Engineer: Which surface of the target, a nucleoside deaminase from Actinomycetes, does this 92-residue minibinder cover?

The target is MSGKLDEDDRGYLRMAVELSRSYRDDPRRWPFGAIVVGQGKVLGRGFNQVVELRDPSAHAEIMALRAAGDALGRHGLDDCVLYSSSEPCPMCLAACYWAAVPRVVFAATSRDLADYDFQDLAFYTELGLPAERRSMRENADREELRQDALLAVEDWARRH

The starting design is GEETKEKIKETTIEKLKELMGEDVTDSDKNLLKQVKEEFDLKEKIFESENFKVHVAKDEEYDEYFVFLYKKGELEKLLVFDEKGNLKNEFEM

Computed backbone of the complex, before any changes:
């Protein structure tokens, strides 16, 4: 299953890796690139713009997914493949799930990136913990506000 | 070898000219000259005001590849076999 990539996968992955070198054009960019491919062509491209846009979610993968969605006029990408220079972090992987992207292809791993102090691997580890053991404090209302929020969801469901 | 380099250079120049079209600056024309005179199969980057050529080798697959840029944007990837024949071409 995880054998060698075919010729098309390798070509698209090389393009994503080349995009990861965008820090050569703007040193604010971190070394990550991604593309979304569907219908036999590149539908979206992205590089890291977290610092540039002051947006902690502006990872290469997120930018590529947004561009592809815009190009297709829809949020679902179930006929696309994401190619990323590095293994998507938990945020980006979750974004792929929300887009219904069926396959992700990448080169550098989260473990590789940990050697350079990127937090991808640490975040995977954190999210694998039960909520009460995570470093982030998470508090929830378990009474009236919980019920009120659920009423909105139920009302929405009845209307759709 | 030298025959491989010449094949890759020739195709790269052809594809670069197609990307350039007719409205090119003096810097862009000098890029063509530099590619003709200084092409190498080692990693090499040629750059002009509006175009860039990035030549590299994939050691695992014995392939060469060339990235072509227009106005700062990656436009095309050319993939060559070990003998310098164009194997594949990808468009952004």

Analyst: The binder lays its strands across a helix and a neighboring strand. That target surface mixes charged residues, including Arg10, Arg14, Glu18 and Arg45, with nonpolar ones such as Gly11, Met15 and Leu19. Every structure and outcome here is a model's prediction, plausible but not verified by measurement.

Engineer: What does Leu77Val + Phe90Val do to the binder? Leu77 rests on the target's Gly11, Arg14 and Met15, and Phe90 on its Asp8, Gly11 and Tyr12.

Analyst: The predicted loss is large, and no reliable bound arrangement emerges. Two short valines probably cannot fill the space over Gly11, which has no side chain to meet them.

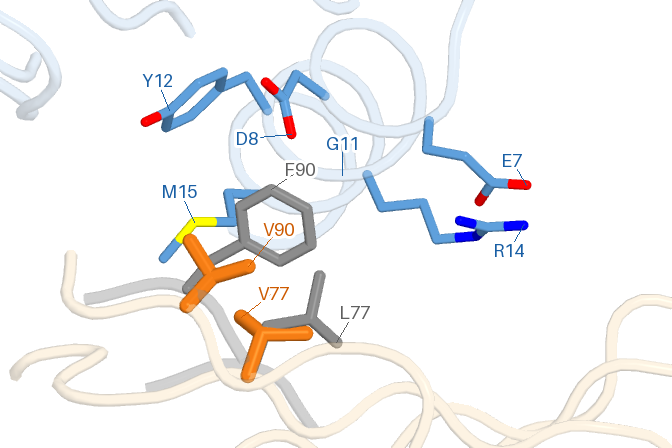
Leu77Val + Phe90Val, overlaid on the earlier pose near target Gly11, Tyr12 and Met15, with old side chains gray, new ones orange and target residues blue. Throughout, dashed lines are the polar contacts of just the one model drawn; the discussion ignores those that don't recur across predictions.

Engineer: Asp58 forms a salt bridge with target Arg14. How does Asp58Ala fare?

Analyst: It is predicted to bind more weakly. Alanine only grazes Arg14, and binder Leu77 loses contact with that arginine too, suggesting the carboxylate helps position it.

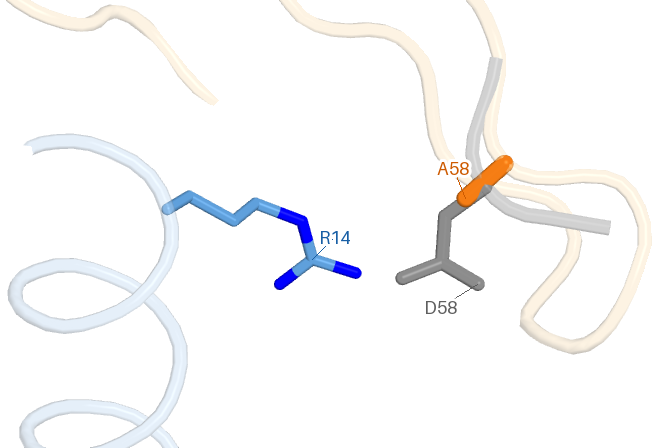
Asp58Ala beside target Arg14.

Engineer: And Ile45Thr + Asp58Asn? That changes the same aspartate and an isoleucine that brushes target Arg24.

Analyst: The calculation strongly disfavors it and cannot place the binder with confidence. Asparagine lacks the charge to pair with Arg14, but the threonine may also contribute.

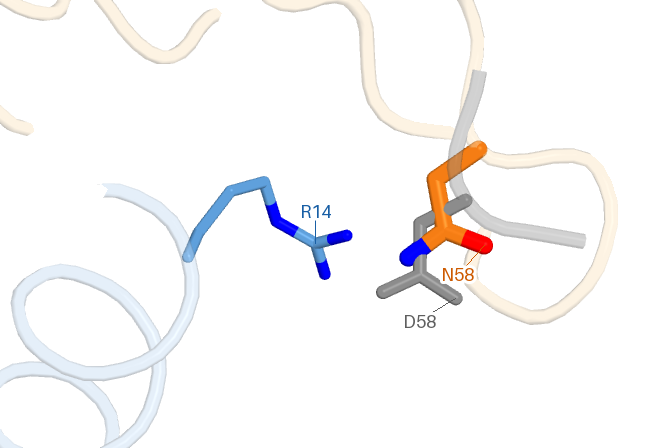
Asp58Asn beside target Arg14.

Engineer: Phe67 lies against target Arg14 and Glu18. What about Phe67Ile?

Analyst: That is a predicted loss. Isoleucine keeps only Glu18. Binder His54 also loses its hydrogen bond to target Glu18, Glu63 its bridge to Arg14, and Leu74 its contact with Leu19, so the ring may organize its neighbors.

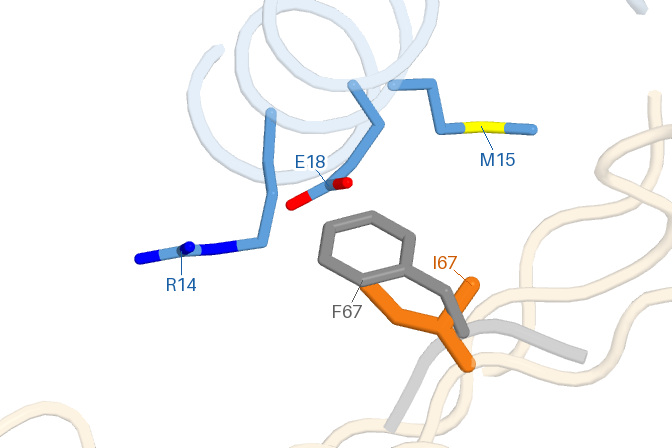
Phe67Ile with target Arg14, Met15 and Glu18.

Engineer: Next is Leu74Gly + Asn88Asp. Leu74 covers target Met15, Glu18 and Leu19, and its backbone hydrogen-bonds to Arg45. Asn88 skims target Glu7 and Asp8.

Analyst: It is predicted to bind far worse, with no dependable pose. Glycine strips away nonpolar packing, while aspartate brings negative charge near two acids. Either could be responsible.

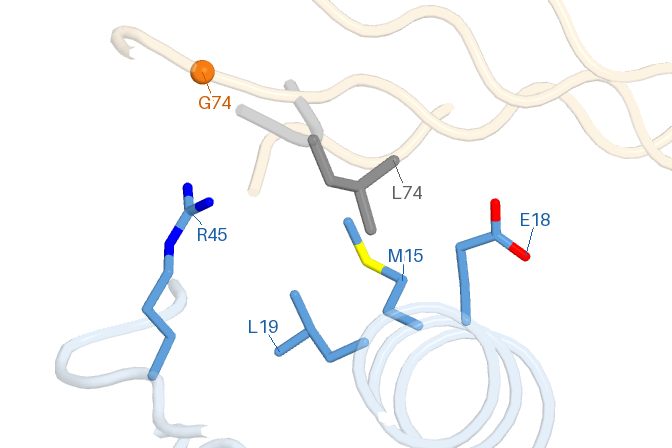
Leu74Gly, overlaid on the earlier pose near target Met15, Glu18, Leu19 and Arg45.

Engineer: What of Phe67Tyr + Glu91Asn? The ring contacts target Arg14 and Glu18, while Glu91 only just reaches Met15 and Val42.

Analyst: The pair is predicted to weaken binding greatly. Tyr67 keeps Glu18 but not Arg14, and binder Glu63 loses its bridge to that arginine. Asn91 stays marginal. The hydroxyl may fit poorly, though the mutations aren't separated.

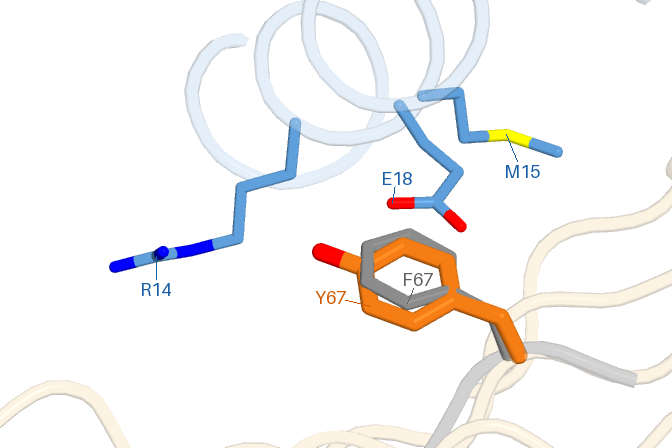
Phe67Tyr with target Arg14, Met15 and Glu18.

Engineer: Glu63 bridges target Arg10 and Arg14, and Leu77 sits over Gly11, Arg14 and Met15. What happens with Glu63Ser + Leu77Phe?

Analyst: A large predicted loss follows, leaving the binder's placement uncertain. Serine cannot make those salt bridges, and phenylalanine may crowd the helix.

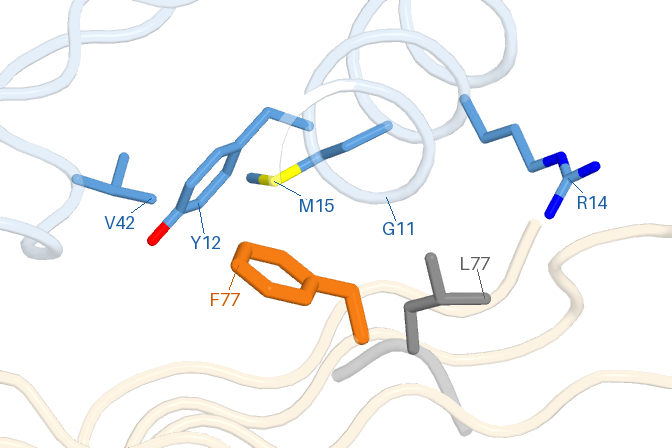
Leu77Phe near target Gly11, Arg14 and Met15.

Engineer: And Glu63Leu alone, replacing that partner of both arginines?

Analyst: It is predicted to bind much more weakly, again without a trustworthy pose. A bulky nonpolar group probably suits this charged spot badly, leaving the arginines short of a counter-charge.

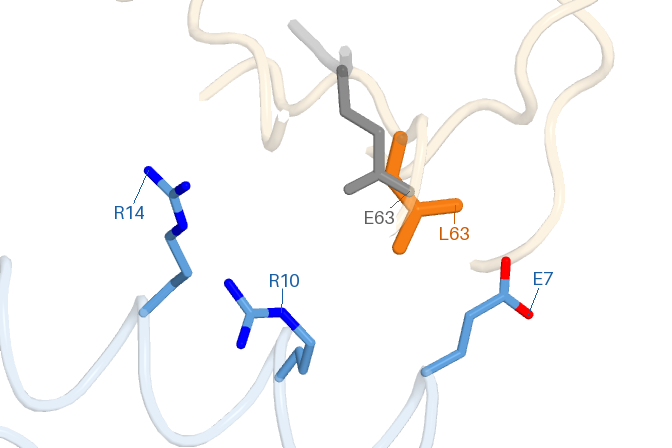
Glu63Leu with target Glu7, Arg10 and Arg14.

Engineer: How about Phe67Leu + Tyr69Thr? Phe67 meets target Arg14 and Glu18, and Tyr69 both leans on Glu18 and hydrogen-bonds to it.

Analyst: The calculation disfavors it. Leu67 retains only Glu18, and Thr69 makes no lasting contact. Binder Asn88 gains a hydrogen bond to target Glu7, but His54, Glu63 and Leu74 lose the same contacts as with Phe67Ile, again suggesting a role for the ring.

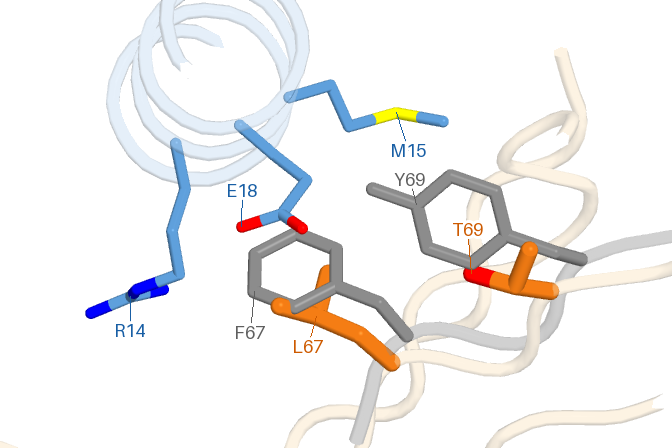
Phe67Leu + Tyr69Thr with target Arg14, Met15 and Glu18.

Engineer: Glu73 pairs with target Arg45, and Leu77 lies on the helix around Gly11. What does Glu73Gln + Leu77Trp give?

Analyst: Predicted binding is far weaker, and no convincing complex forms. Tryptophan may be too large for the leucine's space, although glutamine also removes a charge.

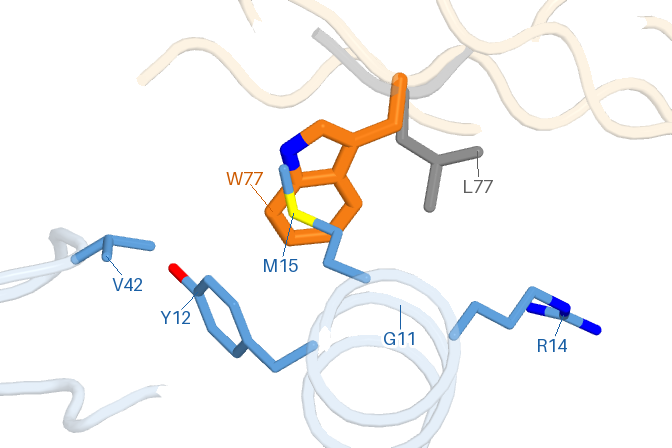
Leu77Trp, overlaid on the earlier pose near target Gly11, Arg14 and Met15.

Engineer: Now Lys57His + Phe65Asn. Lys57 has no persistent target contact, and Phe65 rests against target Arg14.

Analyst: This variant is predicted to bind better and becomes the best design so far, so both mutations carry forward. Asn65 still lies against Arg14, and His57 has no steady partner. The contacts don't explain the gain or show which mutation supplies it.

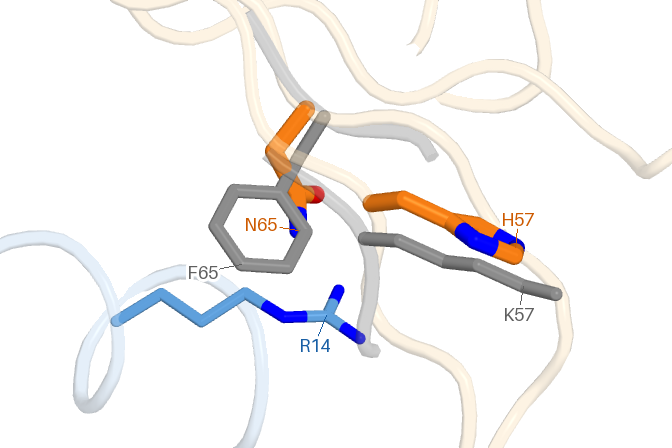
Lys57His + Phe65Asn with target Arg14.

Engineer: What if Glu73Asp shortens the side chain bridging to target Arg45?

Analyst: Predicted binding is about the same, so Glu73 stays. Aspartate hardly reaches Arg45, which suggests this bridge contributes little.

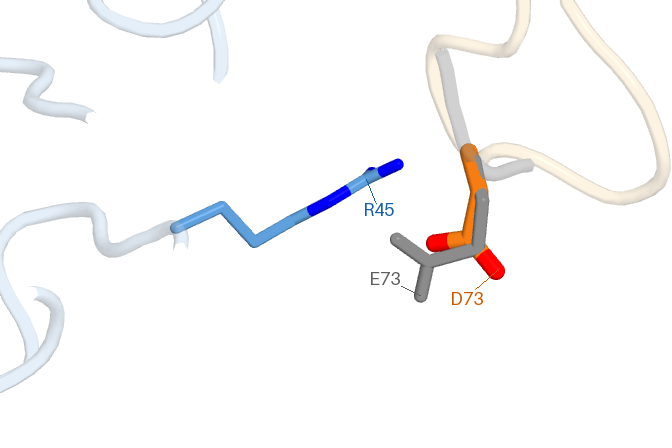
Glu73Asp beside target Arg45.

Engineer: Consider Phe90Glu + Met92Trp. Phe90 now covers target Asp8, Gly11, Tyr12 and Met15, and Met92 nestles among Met15, Leu19, Ile35, Val42 and Arg45.

Analyst: It is heavily disfavored by the calculation, with no well-defined binding position. Glutamate puts charge on a largely nonpolar patch beside Asp8, and tryptophan may not fit where flexible methionine does.

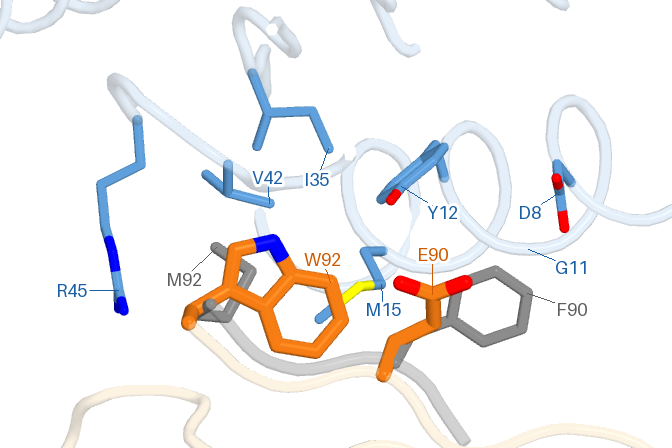
Phe90Glu + Met92Trp, overlaid on the earlier pose near target Asp8, Tyr12, Met15 and Val42.

Engineer: And Phe90Tyr + Glu91Gly? That changes the same ring, plus the glutamate grazing target Met15 and Val42.

Analyst: It is predicted to bind more tightly, and both mutations join the best design so far. Tyr90 keeps its packing on target Asp8, Gly11 and Tyr12, adding hydrogen bonds to Asp8 and the Glu7 backbone. Gly91 makes a backbone-to-backbone hydrogen bond with target Val42.

Binder Glu73 now lies against target Arg45, and Glu75 bridges to it. Binder Lys87 no longer sits near the like-charged target Arg10, while Met92 lets go of target Met15 and Leu19. The added polar bonds plausibly explain the gain, but neither mutation can be credited alone.

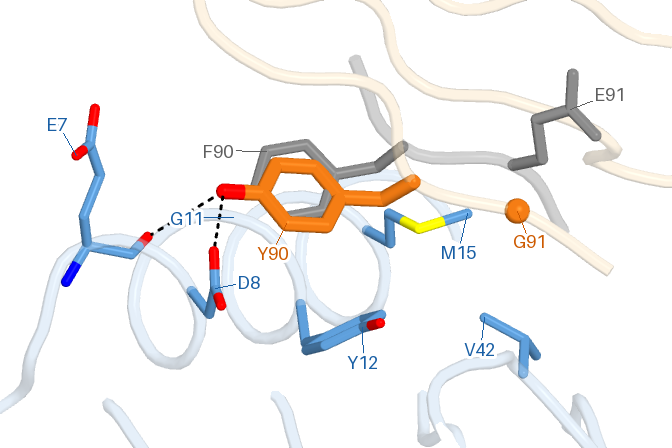
Phe90Tyr + Glu91Gly with target Glu7, Asp8, Tyr12 and Val42.

Engineer: Asn65 touches target Arg14. What does Asn65Leu do?

Analyst: It is predicted to strengthen binding and is kept in the best design so far. Leucine contacts the same arginine, although binder Lys87 is again near target Arg10. A medium-sized nonpolar group may suit Arg14's hydrocarbon stem better than an amide, with less bulk than the original ring.

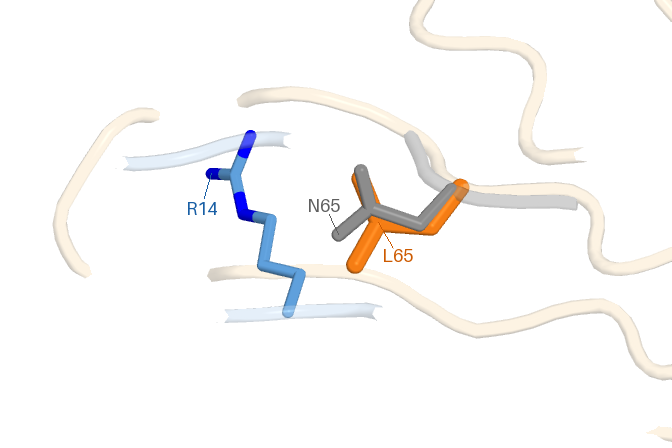
Asn65Leu beside target Arg14.

Engineer: How does Asp58Ile + Phe67Asp compare? Asp58 still bridges target Arg14, and Phe67 now lies only on Glu18.

Analyst: It is predicted to bind much worse, and its pose is unresolved. Removing an acid from Arg14 and placing one beside Glu18 probably makes for a poor charge match at both sites.

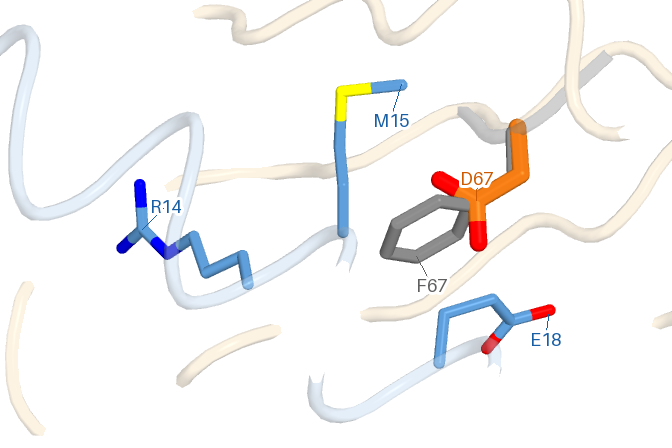
Phe67Asp, overlaid on the earlier pose near target Arg14, Met15 and Glu18.

Engineer: What about Tyr61Pro + Glu63Ala? Tyr61, in a loop, leans on target Arg10. Glu63 bridges Arg10 and Arg14 but sits near the target's acidic Glu7.

Analyst: The result is a predicted loss. Both new residues merely brush Arg14. Binder Glu43 gains a bridge to target Arg24, and Lys87 moves clear of Arg10, apparently without making up the difference. The drop is smaller than with Glu63Leu in an earlier design, so lost charge may not be that variant's whole problem.

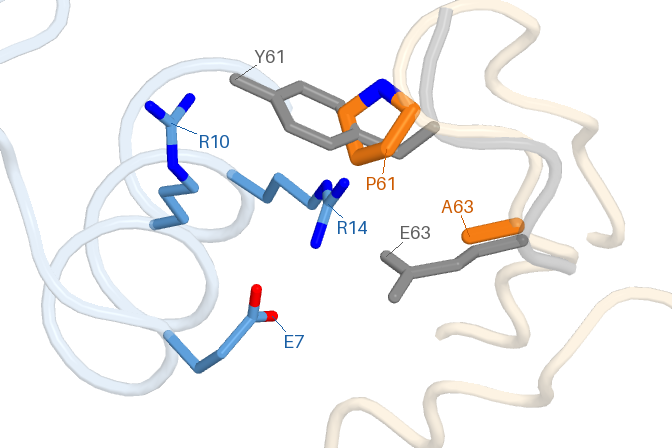
Tyr61Pro + Glu63Ala with target Glu7, Arg10 and Arg14.

Engineer: And Glu73Gly + Leu74Ile? Glu73 rests on and bridges target Arg45. Leu74 covers Met15, Glu18 and Leu19, with a backbone hydrogen bond to Arg45.

Analyst: It is predicted to bind more weakly. Gly73 trades the bridge for a backbone hydrogen bond, Ile74 keeps leucine's contacts and adds packing on Arg45, and binder Lys87 leaves target Arg10. Those contacts don't clearly explain the loss. Glycine's flexibility or isoleucine's branching might.

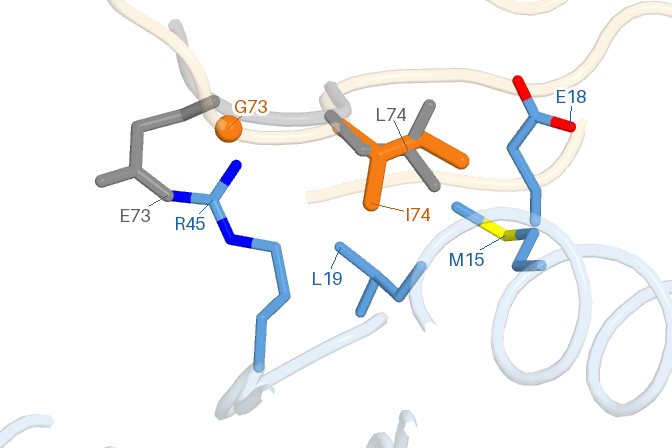
Glu73Gly + Leu74Ile with target Met15, Glu18, Leu19 and Arg45.

Engineer: Which design comes out best overall?

Analyst: The one carrying Lys57His + Phe65Leu + Phe90Tyr + Glu91Gly. It is predicted to bind far better than the start, with a confidently modelled interface.

Its sequence is GEETKEKIKETTIEKLKELMGEDVTDSDKNLLKQVKEEFDLKEKIFESENFKVHVAHDEEYDEYLVFLYKKGELEKLLVFDEKGNLKNEYGM

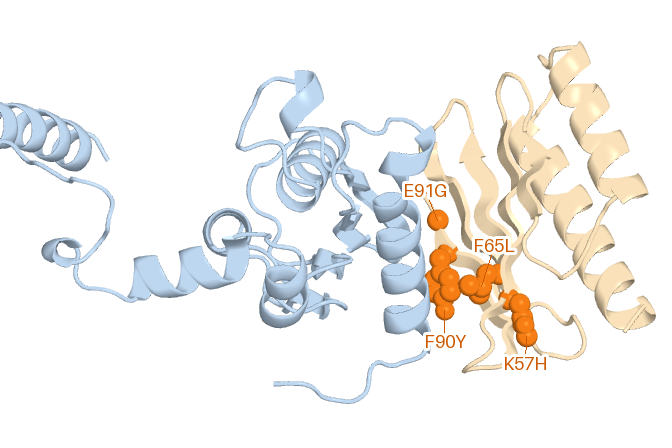
The final complex, with the target pale blue, the binder pale orange and side chains that differ from the start as orange spheres.

Engineer: So what does this target want from a binder?

Analyst: The predictions favor acids at binder positions 58 and 63, facing target Arg14 and, for 63, Arg10. They favor leucine at 65 against Arg14 and phenylalanine at 67 beside target Glu18, which accepts hydrogen bonds from binder His54 and Tyr69.

Binder Leu74 and Leu77 cover the nonpolar stretch around target Met15, though they are only ever changed alongside other mutations. Tyrosine at 90 and glycine at 91 are favored together, adding hydrogen bonds at the helix's start and the neighboring strand. The salt bridge from binder position 73 appears less important.

The calculations argue against removing the acids at 58 and 63 or replacing Phe67. Less certainly, they argue against resizing Leu77, stripping the side chain at 74, enlarging Met92, or putting acids near the target's Asp8 and Glu18.